Q: What surface of the target does the binder cover?

A: The target is a bacterial DUF2958 domain-containing protein. The helical minibinder covers a strand surface of hydrophobic and aromatic side chains, bordered by loops and acidic residues. The structures and outcomes here are computed predictions, unverified by measurement.

Q: The target sequence is: MAKLPALGSTSEIRDPIVQVKWFTPDSNWTWWVIEYDPESHIGYGLVHGLEQEFGTFYLDEVEEIRGSLGLPVERDLQFDPQPVSQVMNRA

The starting binder, our first reference, is: NIKKRLIRQLMALFRRLGKYRSPESIRILLKGVRNIKIIKDMSDEEAEELAEEVAEEVEELLEALEAAQ

The two are predicted to dock like this:
Amino acid sequence: MAKLPALGSTSEIRDPIVQVKWFTPDSNWTWWVIEYDPESHIGYGLVHGLEQEFGTFYLDEVEEIRGSLGLPVERDLQFDPQPVSQVMNRA
Amino acid sequence: NIKKRLIRQLMALFRRLGKYRSPESIRILLKGVRNIKIIKDMSDEEAEELAEEVAEEVEELLEALEAAQ
Repeated sequence: MAKLPALGSTSEIRDPIVQVKWFTPDSNWTWWVIEYDPESHIGYGLVHGLEQEFGTFYLDEVEEIRGSLGLPVERDLQFDPQPVSQVMNRA
Repeated sequence: NIKKRLIRQLMALFRRLGKYRSPESIRILLKGVRNIKIIKDMSDEEAEELAEEVAEEVEELLEALEAAQ
């Protein structure tokens, strides 16, 4: 992970910037990463799965996930950093 | 794997605490998460003891926060 905001550091920002997107290529889960602690490998961001909600996650667990075809989670290399409001489910 | 189980249990607590985004909850979260790296390097018995200590501190704060909802 590149240099991302420290865990907790955007807590007072109304619409923080999503820096990185991770997704399951063979399932329907996405992690929009806002903050990351490189020592513990714990991140914070918007997580889309069965529901979409903000949360804290452990990247080592995320990297172990395999979907229906046995594929690992991937980083979306086409994703440009943007405010979290731009990725939220607006249904 | 004992350590994997312990880390998973702690992460459940960290996820609950991480919802609160207050200065105190962030401070305790950061203190707690630093132990993940340490737990990986310990014996299983030492890891279980440390995980209990971390869990107790986080649970104490969670009880107070959830009671205030």

The first trial is Leu30Asp/Ile36Val. Binder Leu30 rests against target Leu7, and Ile36 against target Tyr58. Is predicted binding preserved, improved or reduced?

A: Reduced. The variant has no reliable placement. Both replacements remove hydrophobic surface, so either could be responsible.

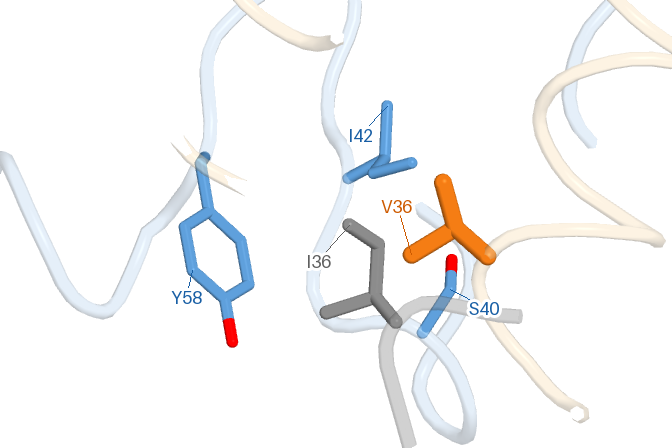
Ile36Val near target Ser40, Ile42 and Tyr58, with the old side chain gray, the new one orange and target residues blue. Here and below, any dashes link polar atoms that lie close in one sampled model; a bond that most other predictions lack is treated as absent in the text.

Q: Binder Arg21, in a loop, lies against target Ser11 and Tyr44 and forms a salt bridge with Glu35. What does Arg21Pro do to predicted affinity?

A: Lowers it sharply, leaving the binding mode uncertain. Proline lacks the reach and charge to pair with Glu35, and may also distort the loop.

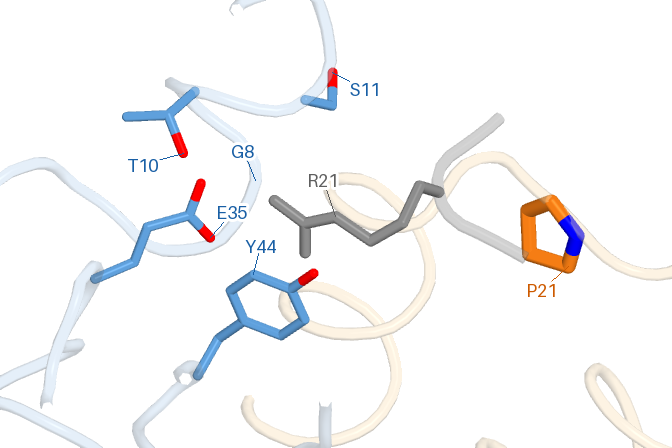
Arg21Pro, overlaid on the earlier pose, near target Ser11, Glu35 and Tyr44.

Q: In the first helix, Lys4 pairs with target Glu64 and Phe14 touches target Ile42. Would Lys4Gln/Phe14His be expected to bind better or worse?

A: Worse than the reference, with no dependable pose. Losing the charge or making the ring polar could each explain it.

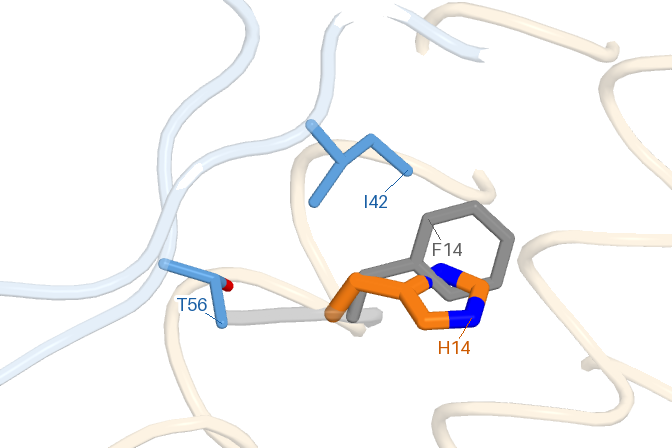
Phe14His near target Ile42 and Thr56.

Q: Gly18 grazes target Tyr44 and Thr56, Val33 meets Ser40 and Ile42, and Lys40 bonds with Tyr58 and Asp60. If we make Gly18Ser/Val33Ala/Lys40Arg, do we lose predicted affinity?

A: No, we gain it, and this becomes the reference. Ser18 settles against Tyr44 and Thr56, while Ala33 only brushes the target. Arg40 gives up Asp60 but keeps the Tyr58 hydrogen bond, lies against His41 and bonds to the backbone of Glu39 and Ser40. Binder Arg8, Arg15 and Lys37 also pick up target Glu61, Thr56 and Glu39, respectively. Arginine's broad hydrogen-bonding tip plausibly helps, though this trial cannot divide the credit.

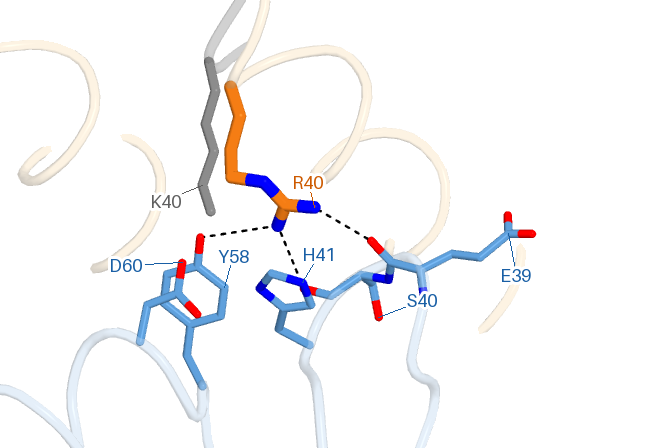
Lys40Arg near target Glu39, Ser40, His41, Tyr58 and Asp60.

Q: Phe14 sits against target Ile42. Is the predicted effect of Phe14Leu enhancing, neutral or detrimental?

A: Strongly detrimental, and the binder finds no convincing position. Leucine is also hydrophobic, so the ring's size and flat shape probably matter.

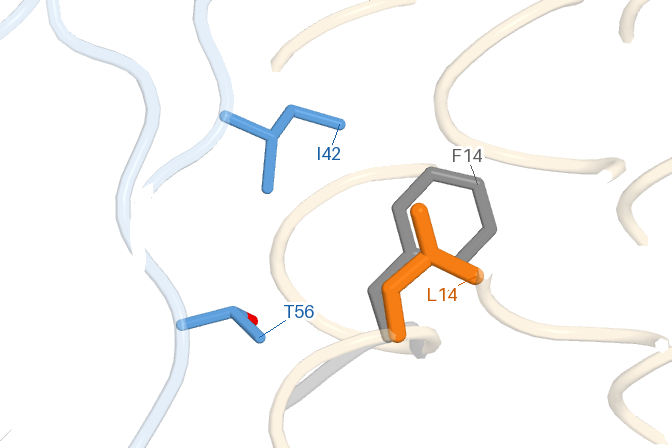
Phe14Leu, overlaid on the earlier pose, near target Ile42 and Thr56.

Q: Arg15 makes a backbone hydrogen bond with target Thr56, Ile36 touches Tyr58, and Arg40 bonds to Tyr58 and the Glu39–Ser40 loop. How does modelled binding fare after Arg15Lys/Ile36Val/Arg40Glu?

A: It is greatly reduced. Lys15 pairs with target Glu53, and Val36 touches Ile42 and Tyr58. Glu40 keeps Tyr58 but loses the loop and sits near Asp60, where repulsion may contribute. Binder Lys37 swaps Glu39 for Asp60.

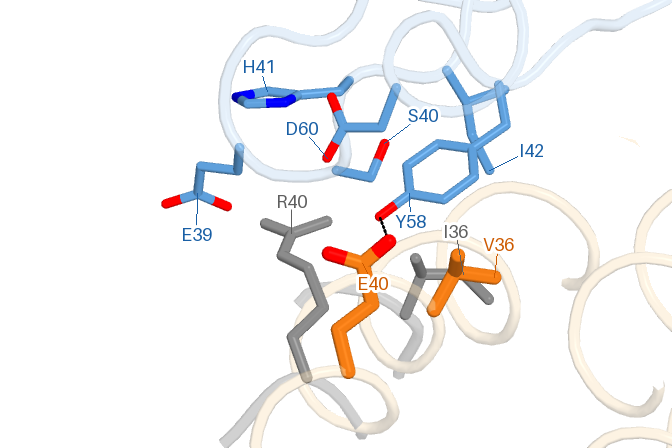
Arg40Glu and Ile36Val near target Glu39, Ser40, Ile42, Tyr58 and Asp60.

Q: Arg21 pairs with target Glu35, Ala33 skims Leu7, Ser40 and Ile42, and Arg40 holds the loop. What does Arg21Thr/Ala33Asn/Arg40Ile do to computed affinity?

A: Lowers it steeply, with no trustworthy pose. Removing two arginines that face acidic surroundings is a likely cause, though Asn33 may add to it.

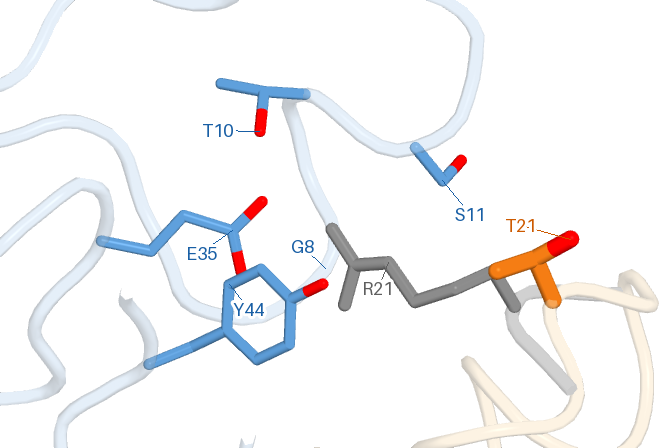
Arg21Thr, overlaid on the earlier pose, near target Ser11, Glu35 and Tyr44.

Q: In the second helix, Leu29 has slight contact with target Thr56 and Leu30 leans on Leu7. Should Leu29Ile/Leu30Phe bind better or worse?

A: Much worse than the reference, by prediction. Its placement is unresolved. Both positions stay hydrophobic, which suggests a problem of shape.

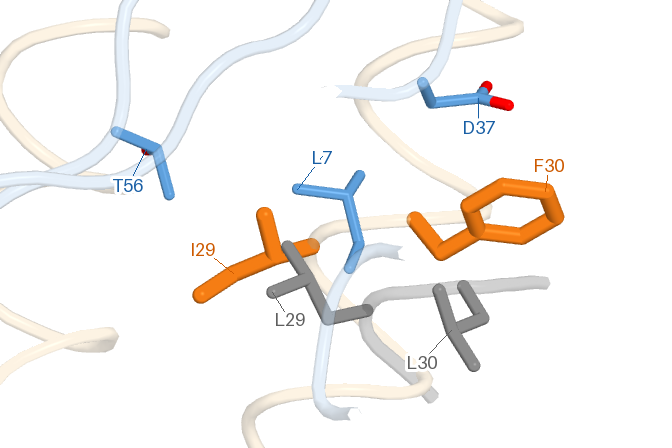
Leu30Phe and Leu29Ile near target Leu7, Asp37 and Thr56.

Q: Leu30 touches target Leu7, and Arg40 engages the loop and Tyr58. Do we lose predicted affinity with Leu30Gln/Arg40Lys?

A: Yes, it falls. Gln30 trades hydrophobic contact for a hydrogen bond to Leu7's backbone. Lys40 pairs with target Asp60 instead of the loop, and binder Arg8 loses Glu61. Positive charge alone may not substitute for arginine, but Gln30 could share the blame.

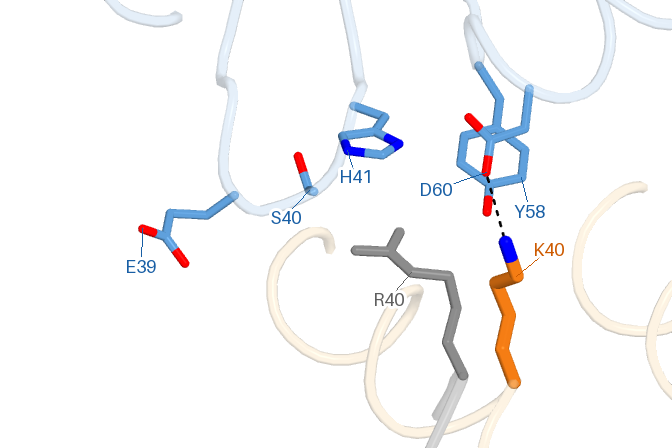
Arg40Lys near target Glu39, Ser40, His41, Tyr58 and Asp60.

Q: Ile26 lies against target Gly8, while Tyr20 and Arg34 have no lasting contacts. How would you classify the predicted effect of Tyr20Phe/Ile26Arg/Arg34Gln?

A: Highly detrimental. Phe20 and Gln34 remain unengaged, but Arg26 reaches target Ser11, Tyr44 and Glu35, the partners of binder Arg21. Arg21 loses Ser11, Phe14 shifts from Ile42 to Thr56, and Arg15 loses its backbone bond. The arginines may be competing for one site.

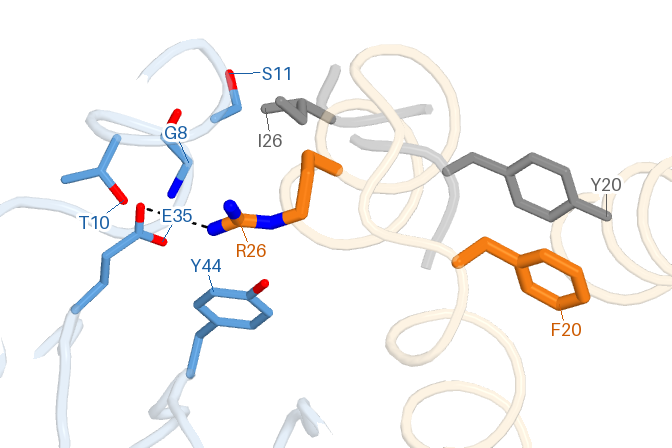
Ile26Arg and Tyr20Phe near target Gly8, Ser11, Glu35 and Tyr44.

Q: Met11 nestles among target Ile42, Thr56, Phe57 and Tyr58, Ala33 skims Ile42, and Ile36 touches Tyr58. Is predicted binding preserved following Met11Trp/Ala33Lys/Ile36Leu?

A: It is heavily reduced, and no clear binding mode emerges. Tryptophan and lysine may crowd the middle of the interface, although neither is tried alone.

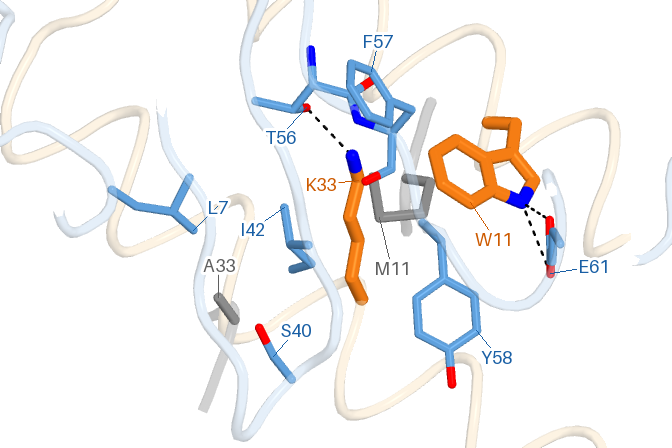
Met11Trp and Ala33Lys near target Ile42, Thr56, Phe57 and Tyr58.

Q: Ile2 makes no regular contact, and Ile26 touches target Gly8. What does Ile2Val/Ile26Val do to expected affinity?

A: Raises it, and both replacements carry forward into the reference. Val2 stays off the target, Val26 keeps Gly8, and binder Ile36 gains target Ser40. A shorter side chain might seat the helix better, but the contacts hardly explain the gain.

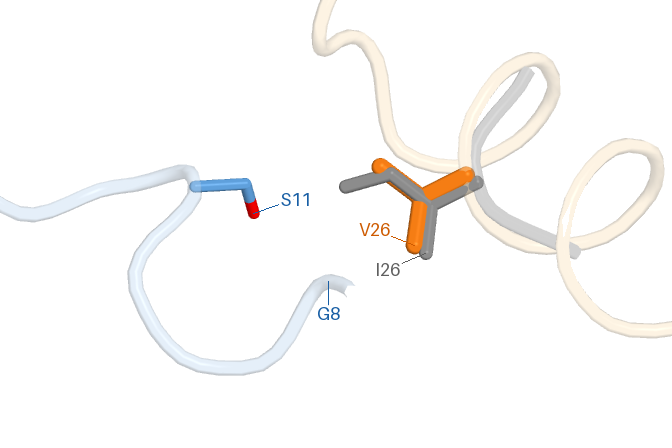
Ile26Val near target Gly8 and Ser11.

Q: Arg15 bonds with target Thr56, Arg21 with Glu35, and Arg40 with the loop and Tyr58. Would Arg15Lys/Arg21Asp/Arg40His be predicted to bind better or worse?

A: Far worse than the reference, without a credible pose. Aspartate would probably repel Glu35 and histidine lacks arginine's reach, but their effects cannot be separated.

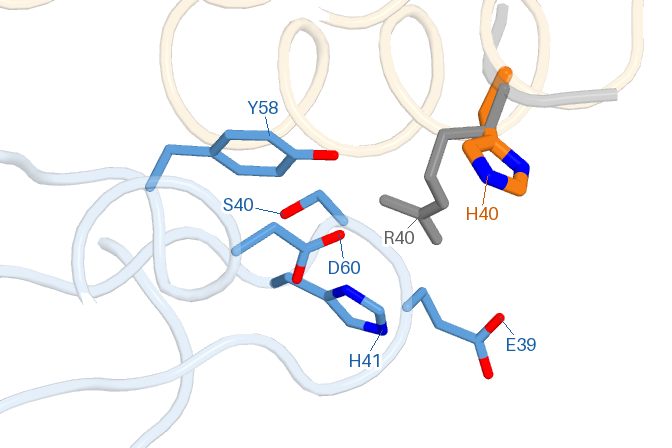
Arg40His, overlaid on the earlier pose, near target Glu39, Ser40, Tyr58 and Asp60.

Q: Leu30 rests against target Leu7, and Arg40 spans the loop and Tyr58. Does Leu30Asp/Arg40Glu cost modelled affinity?

A: Yes, a great deal. Asp30 lands near target Asp37, and Glu40, still bonded to Tyr58, near Asp60. Binder Phe14 also loses Ile42. Like charges at both sites probably outweigh the contacts gained elsewhere.

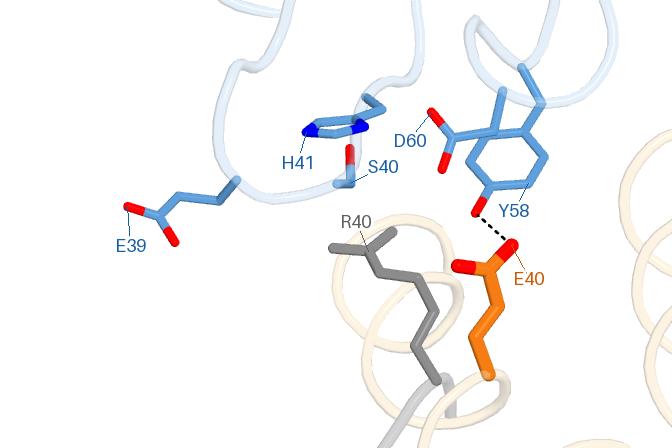
Arg40Glu near target Glu39, Ser40, His41, Tyr58 and Asp60.

Q: Ser18 fits against target Tyr44 and Thr56. Is Ser18Ile predicted to be enhancing, neutral or detrimental?

A: Severely detrimental, and the pose becomes doubtful. Glycine and serine both fit here, so the gap is probably too narrow for isoleucine.

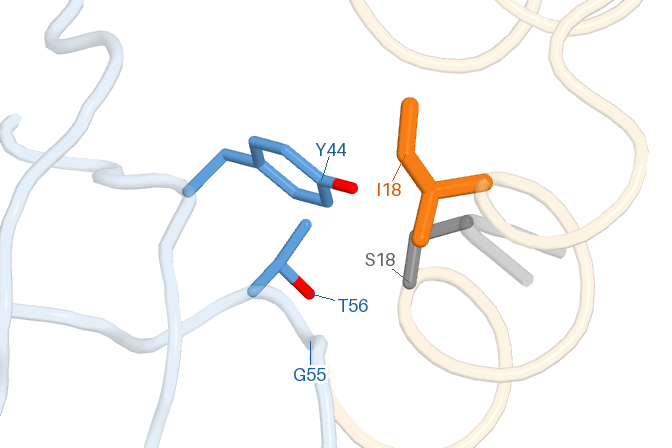
Ser18Ile near target Tyr44, Gly55 and Thr56.

Q: Ile38, in the second helix, has no persistent target contact. What happens to predicted binding with Ile38Lys?

A: It improves, making this the reference. Lys38 does not engage the target either, so contacts offer no explanation. Added positive charge near an acidic surface may help.

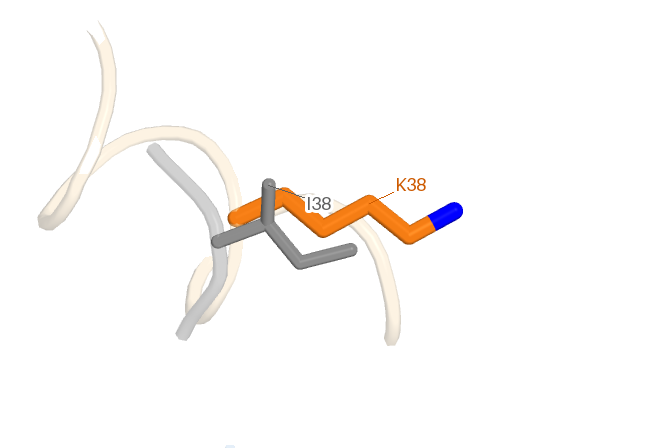
Ile38Lys, with no target residue close enough to draw.

Q: Met11 lies across the target's strands, Phe14 touches Ile42, and Lys37 pairs with Glu39. What does Met11Tyr/Phe14Ile/Lys37Leu do to predicted affinity?

A: Lowers it drastically, with no settled placement. The variant stiffens and enlarges position 11, removes the ring at 14 and drops a charge. Any of these could hurt.

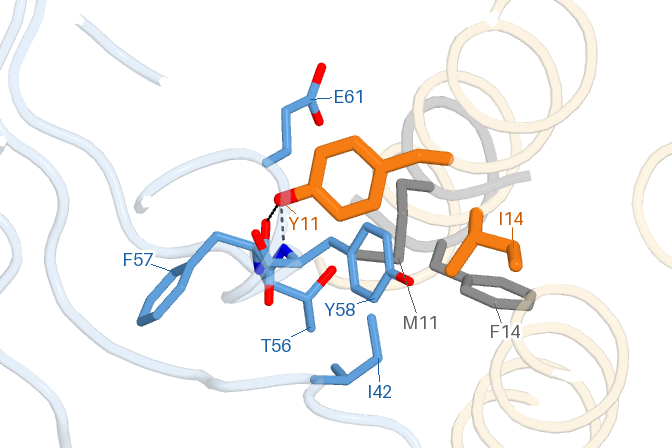
Met11Tyr and Phe14Ile near target Ile42, Thr56, Phe57 and Tyr58.

Q: Ile36 touches target Tyr58, and Lys37 forms a salt bridge with Glu39. Is Ile36Phe/Lys37Tyr expected to bind better or worse?

A: Much worse than the reference, and where it sits is unclear. Adjacent rings may crowd this edge, and tyrosine cannot replace the salt bridge.

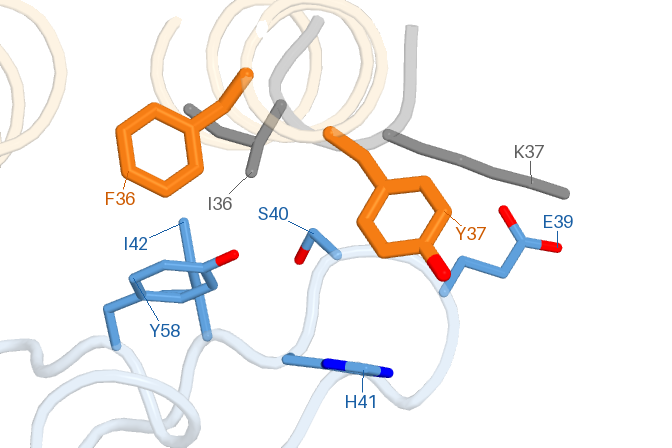
Ile36Phe and Lys37Tyr near target Glu39, Ser40, Ile42 and Tyr58.

Q: Arg40 bonds to the target's loop backbone and Tyr58 and lies against His41. Do we lose computed affinity with Arg40Tyr?

A: Yes, it plunges. Tyr40 merely grazes Tyr58. Binder Arg8 and Lys37 lose their salt bridges, although Arg34 gains target Asp37 and Glu39. This single replacement suggests that arginine's hydrogen bonds help position the whole interface.

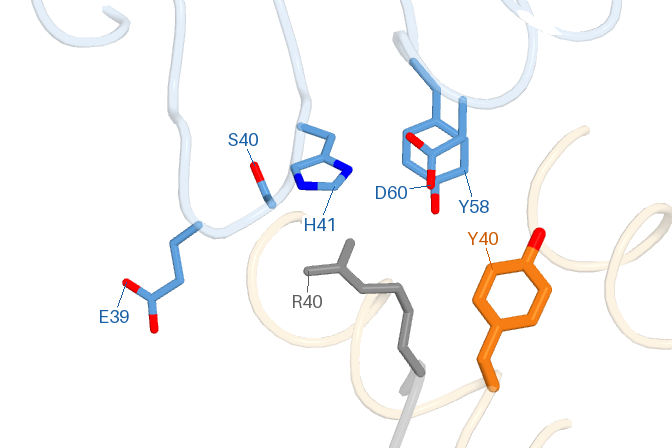
Arg40Tyr near target Glu39, Ser40, His41, Tyr58 and Asp60.

Q: Which design is best overall?

A: The one carrying Ile2Val/Gly18Ser/Ile26Val/Val33Ala/Ile38Lys/Lys40Arg. It is predicted to bind far better than the start, with a confidently modelled interface.

Its sequence is: NVKKRLIRQLMALFRRLSKYRSPESVRILLKGARNIKKIRDMSDEEAEELAEEVAEEVEELLEALEAAQ

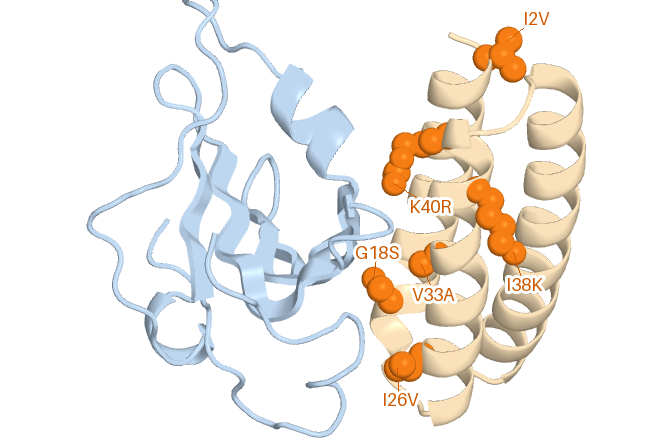
The final complex, with the target pale blue, the binder pale orange and side chains that differ from the start as orange spheres.

Q: What does this target want from a binder?

A: The predictions favor a closely fitted hydrophobic center: binder Met11 across the strands, Phe14 against target Ile42, Ile7 and Ile36 against Tyr58, and Leu30 against Leu7. Position 18 suits a small residue such as serine, and the best design also has compact side chains at 26 and 33.

Around this center they favor positive charge. Binder Arg21 pairs with target Glu35, and Arg40 bonds to Tyr58 and the Glu39–Ser40 backbone. Binder Lys4, Arg8, Lys19 and Lys37 meet target Glu64, Glu61, Glu53 and Glu39, respectively.

Single replacements argue most clearly against losing Phe14, Arg21 or Arg40, and against bulk at 18. Combined replacements suggest also avoiding acids at 30 and 40, large rings at 11 and 36, and arginine at 26.